Editing an antibody Fv against a CSD domain-containing protein

The starting design is an antibody Fv whose heavy and light chains sit across the strands and adjoining loops of its target, a CSD (cold-shock domain) containing protein. Nothing here rests on measurement: every structure and every effect is a computed prediction.

Target: MAAVTGKVKWFSNVKGYGFIEQEGGQDIFVHYSVIEGEGYKTLSEGDVVRFEIVQGEKGPQATKVVRESQAADQKS

Starting design: VH: EVQLVESGAEVKKPGSSVKVSCKASGYTSANYVIHWVRQAPGQGLEWMGGIMAIIDTVYYAQKFQGRVTITADESTSTAYMELSSLRSEDTAVYYCAREDITTPPGMDVWGQGTTVTVSS VL: QSALTQPASVSGSLGQSVTISCTGTSSDVGRFEEFSWYQQHPGKAPNLMIYESNRASGVSNRFSGSKSGNTASLTISGLQAEDEADYYCSSLSRIMNVVFGGGTKLTVL

In silico complex, binder last:
């Protein structure tokens, strides 16, 4: 699967999941267990992430999610 | 319109098990959690656990860990909750409730409740 | 014993406003997050009223929710007779661990 880039639409730390919005596509489900990196596995609204989409039996899901920039680092 | 219909009332003896079903209609995706919440007579709401359909992941309240089993059969759009080693304190109305995970969530659709009476 | 504390009862007169509080007190986890409010009339299933500050579909704008620290508040303005019910808050205290408050009986005088 080719990697794509998107922005975190929302992510709930207490639920451990959220959605990534991408250009020209539907929102993609992300679970905390697929977030790569060190420390606490979390995302924030507006974070830019690189990820792959896996088409599961129950719909598309993100995998191999890497945060490329945090919302606080971005100019609006 | 999403609707949840639960199985009928049950009368059980202490030490036995009960399995309540929750059949959903009107779903268009797997983006939901089915929660199980019980309410003893005259008491408040108590969360037991839930199943997140999109990743087949089950979460249990610590109080019920080891006694409750939550499953789902997607071919019939039915979730199940089985509570084992029943005691009189398990007499309650058992609700299933749906949380849509794609919008600001909350348990926005509830089943009608299943009354389980545990007596000897 | 709920980790979310609500008053057992509150009352208010027709047309007035009341506020029901819900405070997290759990020692097992950090902060309570993502508060919700449910209304339950006798013999019926609960109904979602508020998630955070958002009203559920079909809920009157007389209902509003707010949060400050570990305390969520449900405010009901312009009290009507049909608002007499039990009200439950809920919150998440850790990954997918839902907790309900003990409930508040609202009496409309």
């Amino acid at each position: 699967m080719a990697a794509v880039t998107g922005k975190v639409k929302w992510f709930s730390n207490v639920k451990g999941y959220g959605f990534i919005e991408q250009e020209g596509g539907q929102d993609i489900f992300v679970h905390y267990s697929v977030i790569e990196g060190e420390g606490y596995k979390t995302l924030s609204e507006g974070d830019v992430v690189r990820f792959e989409i896996v088409q599961g039996e129950k719909g598309p899901q993100a995998t191999k999610v890497v945060r490329e920039s945090q919302a606080a680092d971005q100019k609006s | 319109e999403v609707q949840l219909v639960e199985s009928g009332a049950e009368v059980k003896k202490p030490g036995s098990s009960v399995k309540v079903s929750c059949k959903a209609s009107g779903y268009t995706s797997a983006n939901y959690v089915i929660h199980w919440v019980r309410q003893a007579p005259g008491q408040g709401l108590e969360w037991m656990g839930g199943i997140m359909a999109i990743i087949d992941t089950v979460y249990y309240a610590q109080k019920f860990q080891g006694r409750v089993t939550i499953t789902a059969d997607e071919s019939t759009s039915t979730a199940y909750m089985e509570l084992s080693s029943l005691r009189s304190e398990d007499t309650a109305v058992y609700y299933c409730a749906r949380e849509d995970i794609t919008t600001p969530p909350g348990m926005d659709v509830w089943g009608q409740g299943t009354t389980v009476t545990v007596s000897s | 014993q709920s980790a979310l504390t609500q008053p057992a009862s509150v009352s208010g007169s027709l047309g007035q406003s009341v506020t029901i509080s819900c405070t997290g007190t759990s020692s097992d986890v950090g902060r309570f997050e993502e508060f919700s409010w449910y209304q339950q009339h006798p013999g019926k299933a609960p109904n979602l009223m508020i998630y955070e500050s958002n009203r559920a579909s079909g809920v009157s704008n007389r209902f509003s929710g707010s949060k400050s620290g570990n305390t969520a508040s449900l405010t009901i303005s312009g009290l009507q007779a049909e608002d007499e019910a039990d009200y439950y808050c809920s919150s998440l205290s850790r990954i997918m661990n839902v907790v309900f408050g003990g409930g508040t009986k609202l009496t409309v005088l």

Residues are numbered sequentially along each chain, not by an antibody convention. Heavy CDR-H2 and CDR-H3 cover the target's aromatic residues Y17, F19 and F29, while the light chain meets the target loop bearing V14 and K15. Heavy D56 and E74 form salt bridges with target K58, as heavy E99 does with target K15. Each round edits the reference, meaning the best design so far.

Problem. Heavy A53, in CDR-H2, hydrogen-bonds to target K58 through the backbone. What follows from A to L at position 53?

Solution. Predicted affinity rises, and this variant becomes the reference. Leucine keeps the backbone bond, and heavy Y59 gains a hydrogen bond to target H31. The new side chain adds no target contact, so its benefit may be indirect, perhaps through the shape of the loop.

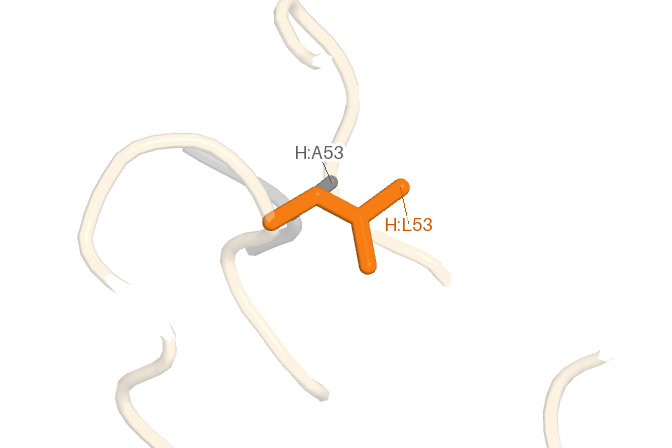
A to L at heavy position 53, with the old side chain gray and the new one orange; target residues, blue in close-ups, are too distant to appear here. Here and below, any dashes link polar atoms that lie close in one sampled model; the description keeps to bonds found in a majority of the models.

Problem. Light M96, in CDR-L3, lies against target K15 and shares a backbone hydrogen bond with target V14. How does M to R at position 96 fare?

Solution. The edit is predicted to impair binding and is dropped. Arginine trades those contacts for target Y32, while light E34 leaves target V14 and light I95 leaves target K15. A charge in place of methionine probably unsettles the grip on this loop.

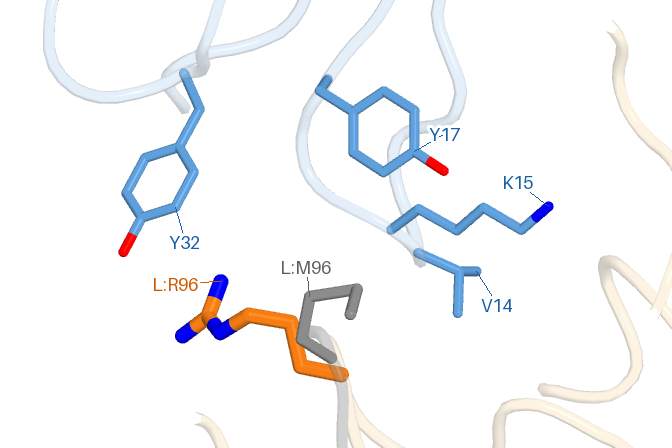
M to R at light position 96, with target V14, K15, Y17 and Y32.

Problem. Light M96 still holds target V14 and K15 in the reference. What does M to D at position 96 do?

Solution. Predicted affinity falls sharply, so methionine stays. The variant cannot be placed reliably on the target, leaving its contacts unknown. With either charge faring poorly, the position seems to prefer a nonpolar side chain along the lysine's hydrocarbon stem.

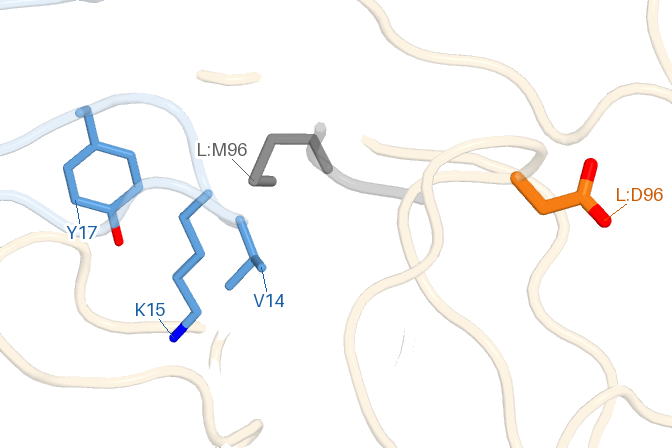
M to D at light position 96, overlaid on the reference pose, with target V14, K15 and Y17.

Problem. Heavy D56, in CDR-H2, forms a salt bridge with target K58. What is the effect of D to K at position 56?

Solution. Predicted affinity falls, and the reference stands. The new lysine only grazes target E57, and both the salt bridge and the backbone bond at heavy L53 disappear. Heavy E74 also ends up near the like charge of target E57. Poorer charge matching is the likely cause.

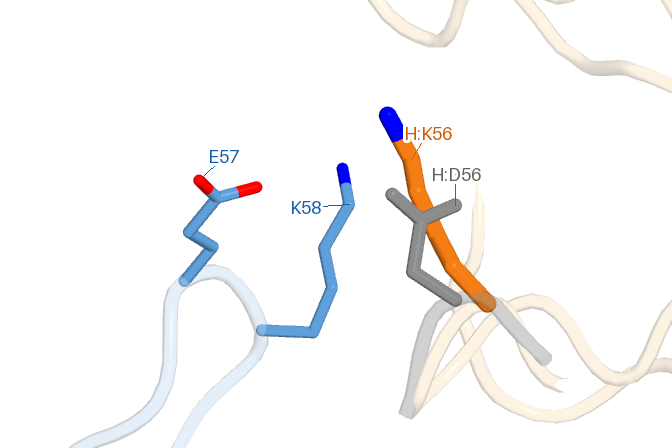
D to K at heavy position 56, with target E57 and K58.

Problem. Heavy I54, in CDR-H2, rests on target F29 and Q61, with a backbone hydrogen bond to the latter. What comes of I to V at position 54?

Solution. Valine is predicted to impair binding and is not kept. It retains the same partners, although light I95 loses target K15. The contacts explain little, but a side chain one carbon smaller may fill the space less well.

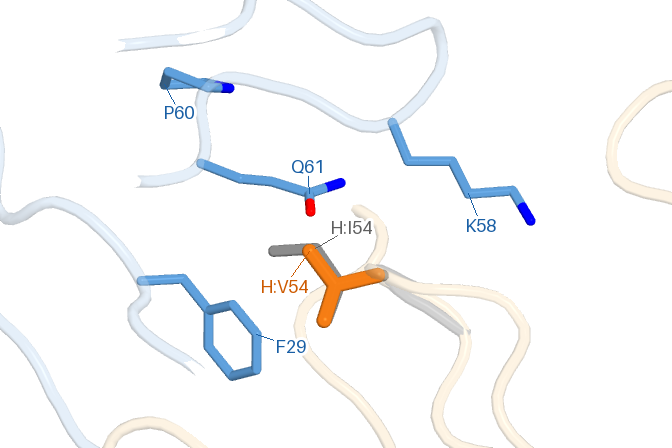
I to V at heavy position 54, with target F29, K58, P60 and Q61.

Problem. Heavy I101, in CDR-H3, nestles against target Y17, F19 and F29. How does the design respond to I to Y at position 101?

Solution. Predicted affinity falls steeply, and isoleucine remains. No trustworthy model of the complex emerges. Plausibly the target's rings accommodate a compact aliphatic group but leave no room for a larger ring with a polar tip.

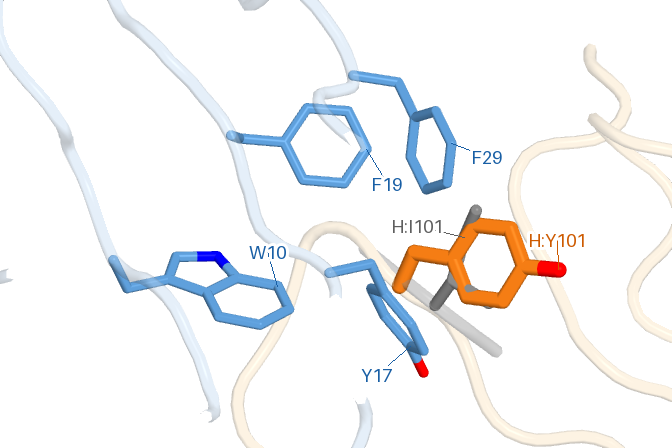
I to Y at heavy position 101, with target W10, Y17, F19 and F29.

Problem. Heavy I55, in CDR-H2, touches target F29 and H31. What happens with I to Y at position 55?

Solution. This edit is predicted to impair binding and is set aside. Tyrosine keeps those partners and adds a hydrogen bond to target S33. Light I95 gains a backbone bond to target V14 but loses target K15. The added bonds apparently do not repay the cost of fitting a different shape.

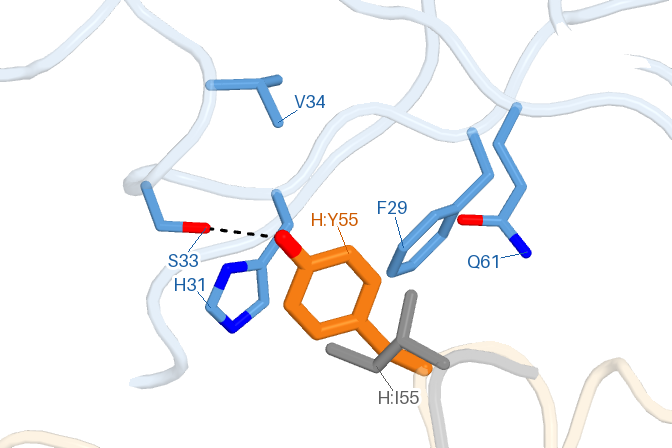
I to Y at heavy position 55, with target F29, H31 and S33.

Problem. Heavy D56 pairs with the charge of target K58. Where does D to Q at position 56 lead?

Solution. Predicted affinity falls, so aspartate is retained. Glutamine merely brushes target K58, heavy L53 loses its backbone bond, and light I95 parts from target K15. Since neutral and positive replacements both suffer, the negative charge itself probably matters.

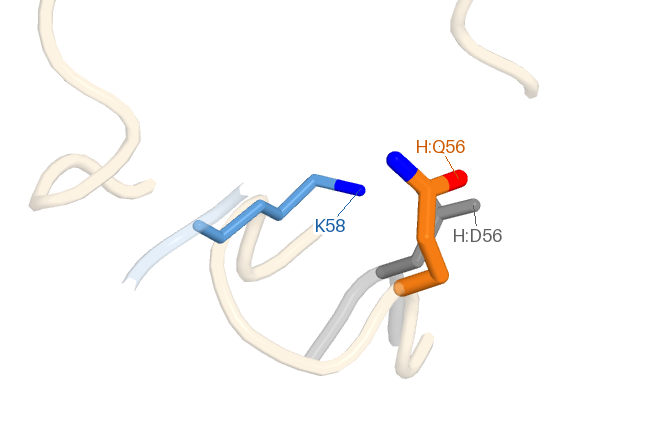
D to Q at heavy position 56, with target K58.

Problem. Heavy I54 contacts target F29 and Q61, and has a backbone bond to Q61. What about I to W at position 54?

Solution. Tryptophan is predicted to impair binding, leaving the reference unchanged. It touches the same residues plus target K58 and G59, but the bond to Q61 is gone. Light I95 gains a backbone bond to target V14, and light M96 reaches target Y17. Taken with valine, this suggests a site sized for isoleucine, where broader contact need not mean better fit.

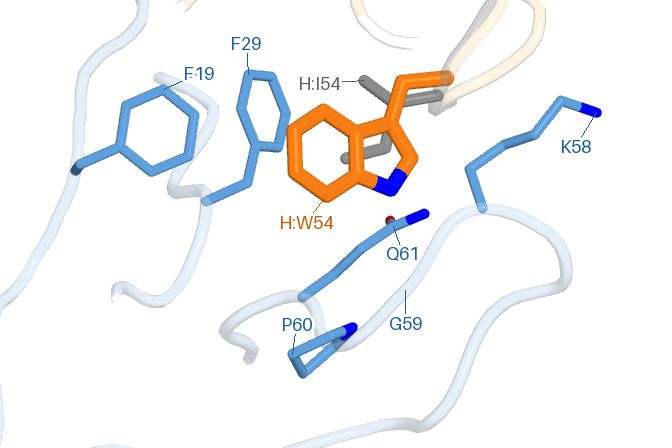
I to W at heavy position 54, with target F29, K58, G59 and Q61.

Problem. Heavy V33, in CDR-H1, has no consistent contact with the target. What does V to A at position 33 bring?

Solution. Predicted affinity falls, and valine stays. Alanine also lacks a lasting contact. Heavy T102 gains a backbone hydrogen bond to target W10, while heavy Y59 loses target H31 and light I95 loses target K15. Valine may therefore help position the neighbouring loops.

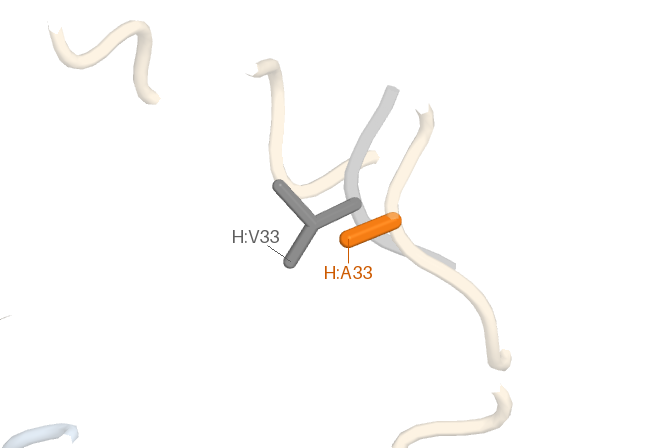
V to A at heavy position 33, with no target residue near enough to draw.

Problem. Heavy M52, in CDR-H2, leans on target Y17 and F29. How does M to L at position 52 turn out?

Solution. Predicted affinity rises greatly, and the edit joins heavy L53 in the reference. Leucine keeps target Y17 but gives up F29, and light I95 loses target K15, so the contacts do not account for the gain. A branched, less flexible side chain may settle against the tyrosine ring more readily.

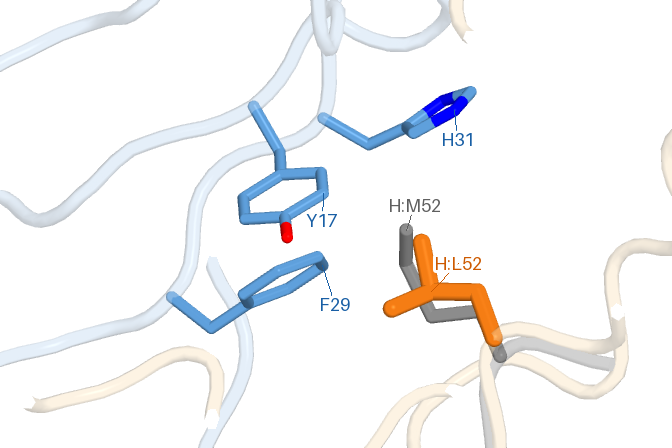
M to L at heavy position 52, with target Y17, F29 and H31.

Problem. Heavy I55 sits against target F29 and H31 in this reference too. What results from I to L at position 55?

Solution. The edit is predicted to impair binding and is discarded. Leucine touches the same residues, while light I95 loses a contact it now has with target Y32. As tyrosine also falls short, isoleucine's branching close to the backbone may be what suits this spot.

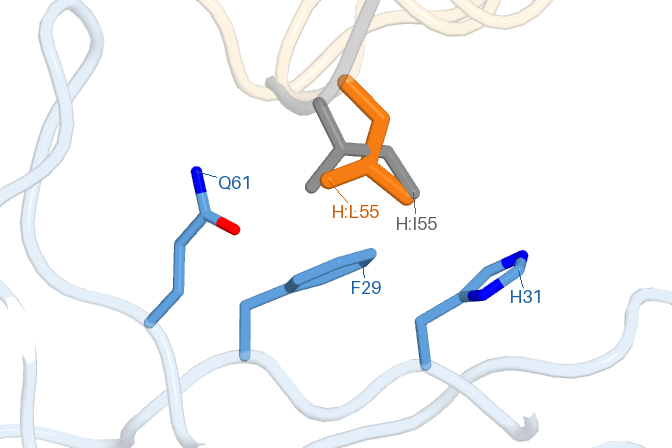
I to L at heavy position 55, with target F29, H31 and Q61.

Problem. Heavy L53 meets target K58 through a backbone hydrogen bond. With heavy L52 beside it, what does L to A at position 53 do?

Solution. Predicted affinity falls, so leucine is carried forward. Alanine preserves the bond, and no other contact changes. This agrees with the first round and suggests that leucine helps by supporting the loop, more than through the heavy Y59 bond seen there.

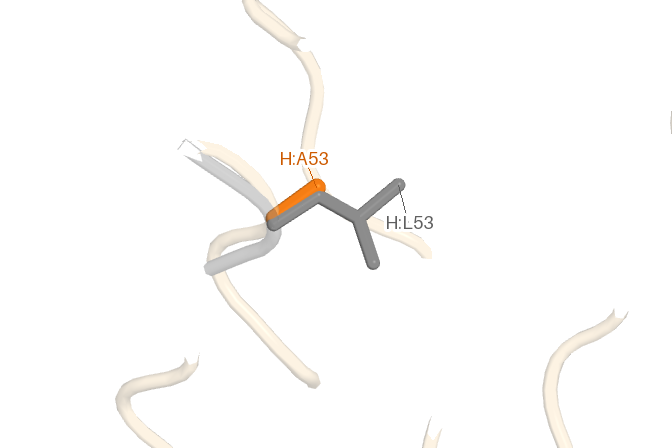
L to A at heavy position 53, with no target residue in drawing range.

Problem. Light I95, in CDR-L3, lies against target Y32. What is the outcome of I to G at position 95?

Solution. Glycine is predicted to impair binding and is not adopted. It makes no persistent contact, and target V14 loses light E33, light E34 and its backbone bond with light M96. Light M96 now rests against V14 instead, and heavy L52 reaches target F29. Removing the side chain probably costs packing and loosens the loop.

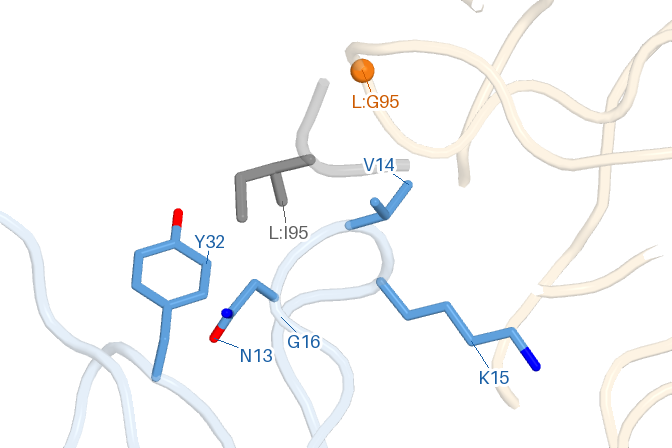
I to G at light position 95, with target V14, K15 and Y32.

Problem. Heavy D100, in CDR-H3, makes no regular contact with the target. What follows from D to P at position 100?

Solution. Proline is predicted to improve binding and enters the reference. It only skims target Y17, which hardly explains the result. It may stiffen the loop beside heavy I101, or help by removing a charge near the aromatic surface.

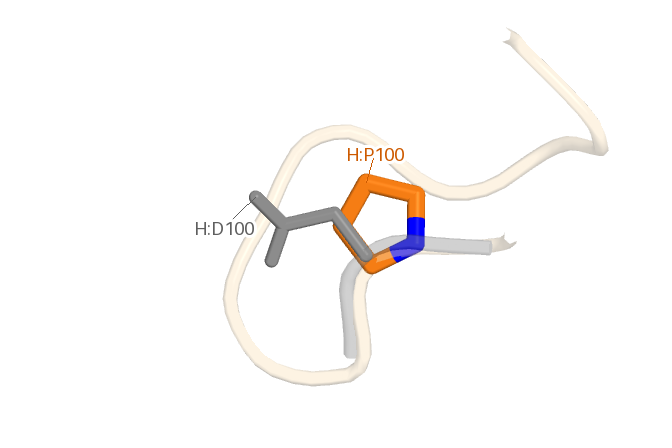
D to P at heavy position 100, with no target residue close enough to show.

The best design overall carries M to L at position 52, A to L at position 53 and D to P at position 100, all in the heavy chain. Its predicted affinity is far above that of the start, and its interface is modelled with confidence.

Final design: VH: EVQLVESGAEVKKPGSSVKVSCKASGYTSANYVIHWVRQAPGQGLEWMGGILLIIDTVYYAQKFQGRVTITADESTSTAYMELSSLRSEDTAVYYCAREPITTPPGMDVWGQGTTVTVSS VL: QSALTQPASVSGSLGQSVTISCTGTSSDVGRFEEFSWYQQHPGKAPNLMIYESNRASGVSNRFSGSKSGNTASLTISGLQAEDEADYYCSSLSRIMNVVFGGGTKLTVL

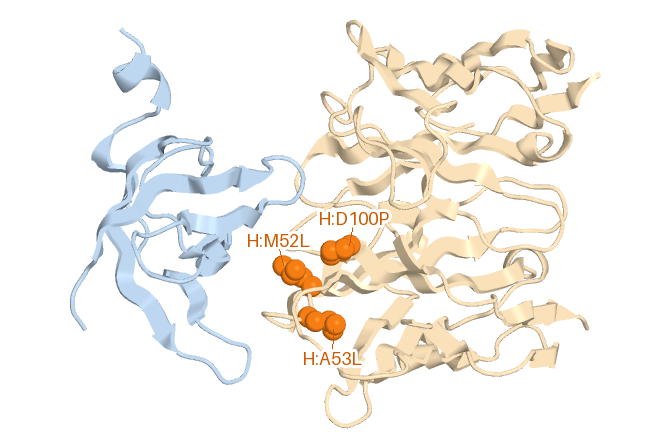
The whole final complex, with the target pale blue, the binder pale orange and side chains that differ from the start as orange spheres.

The predictions favor medium-sized aliphatic side chains on this target's aromatic face: heavy L52 on target Y17, heavy I54 on F29 and Q61, heavy I55 on H31, and heavy I101 on Y17, F19 and F29. Acidic residues meet the flanking lysines, with heavy D56 and E74 at target K58, and heavy E99 and light E34 at target K15, though of these only D56 is tested. Nonpolar light I95 and M96 are preferred against target Y32 and the V14 and K15 loop, respectively.

They also favor residues that seem to support the loops: heavy L53, P100 and V33, the last of which touches target Y17 in the final model. The edits to avoid are bulky aromatics at heavy 54, 55 or 101, even subtle reshaping at heavy 54 or 55, loss of the acid at heavy 56, a charge at light 96, and trimming heavy 33, heavy 53 or light 95.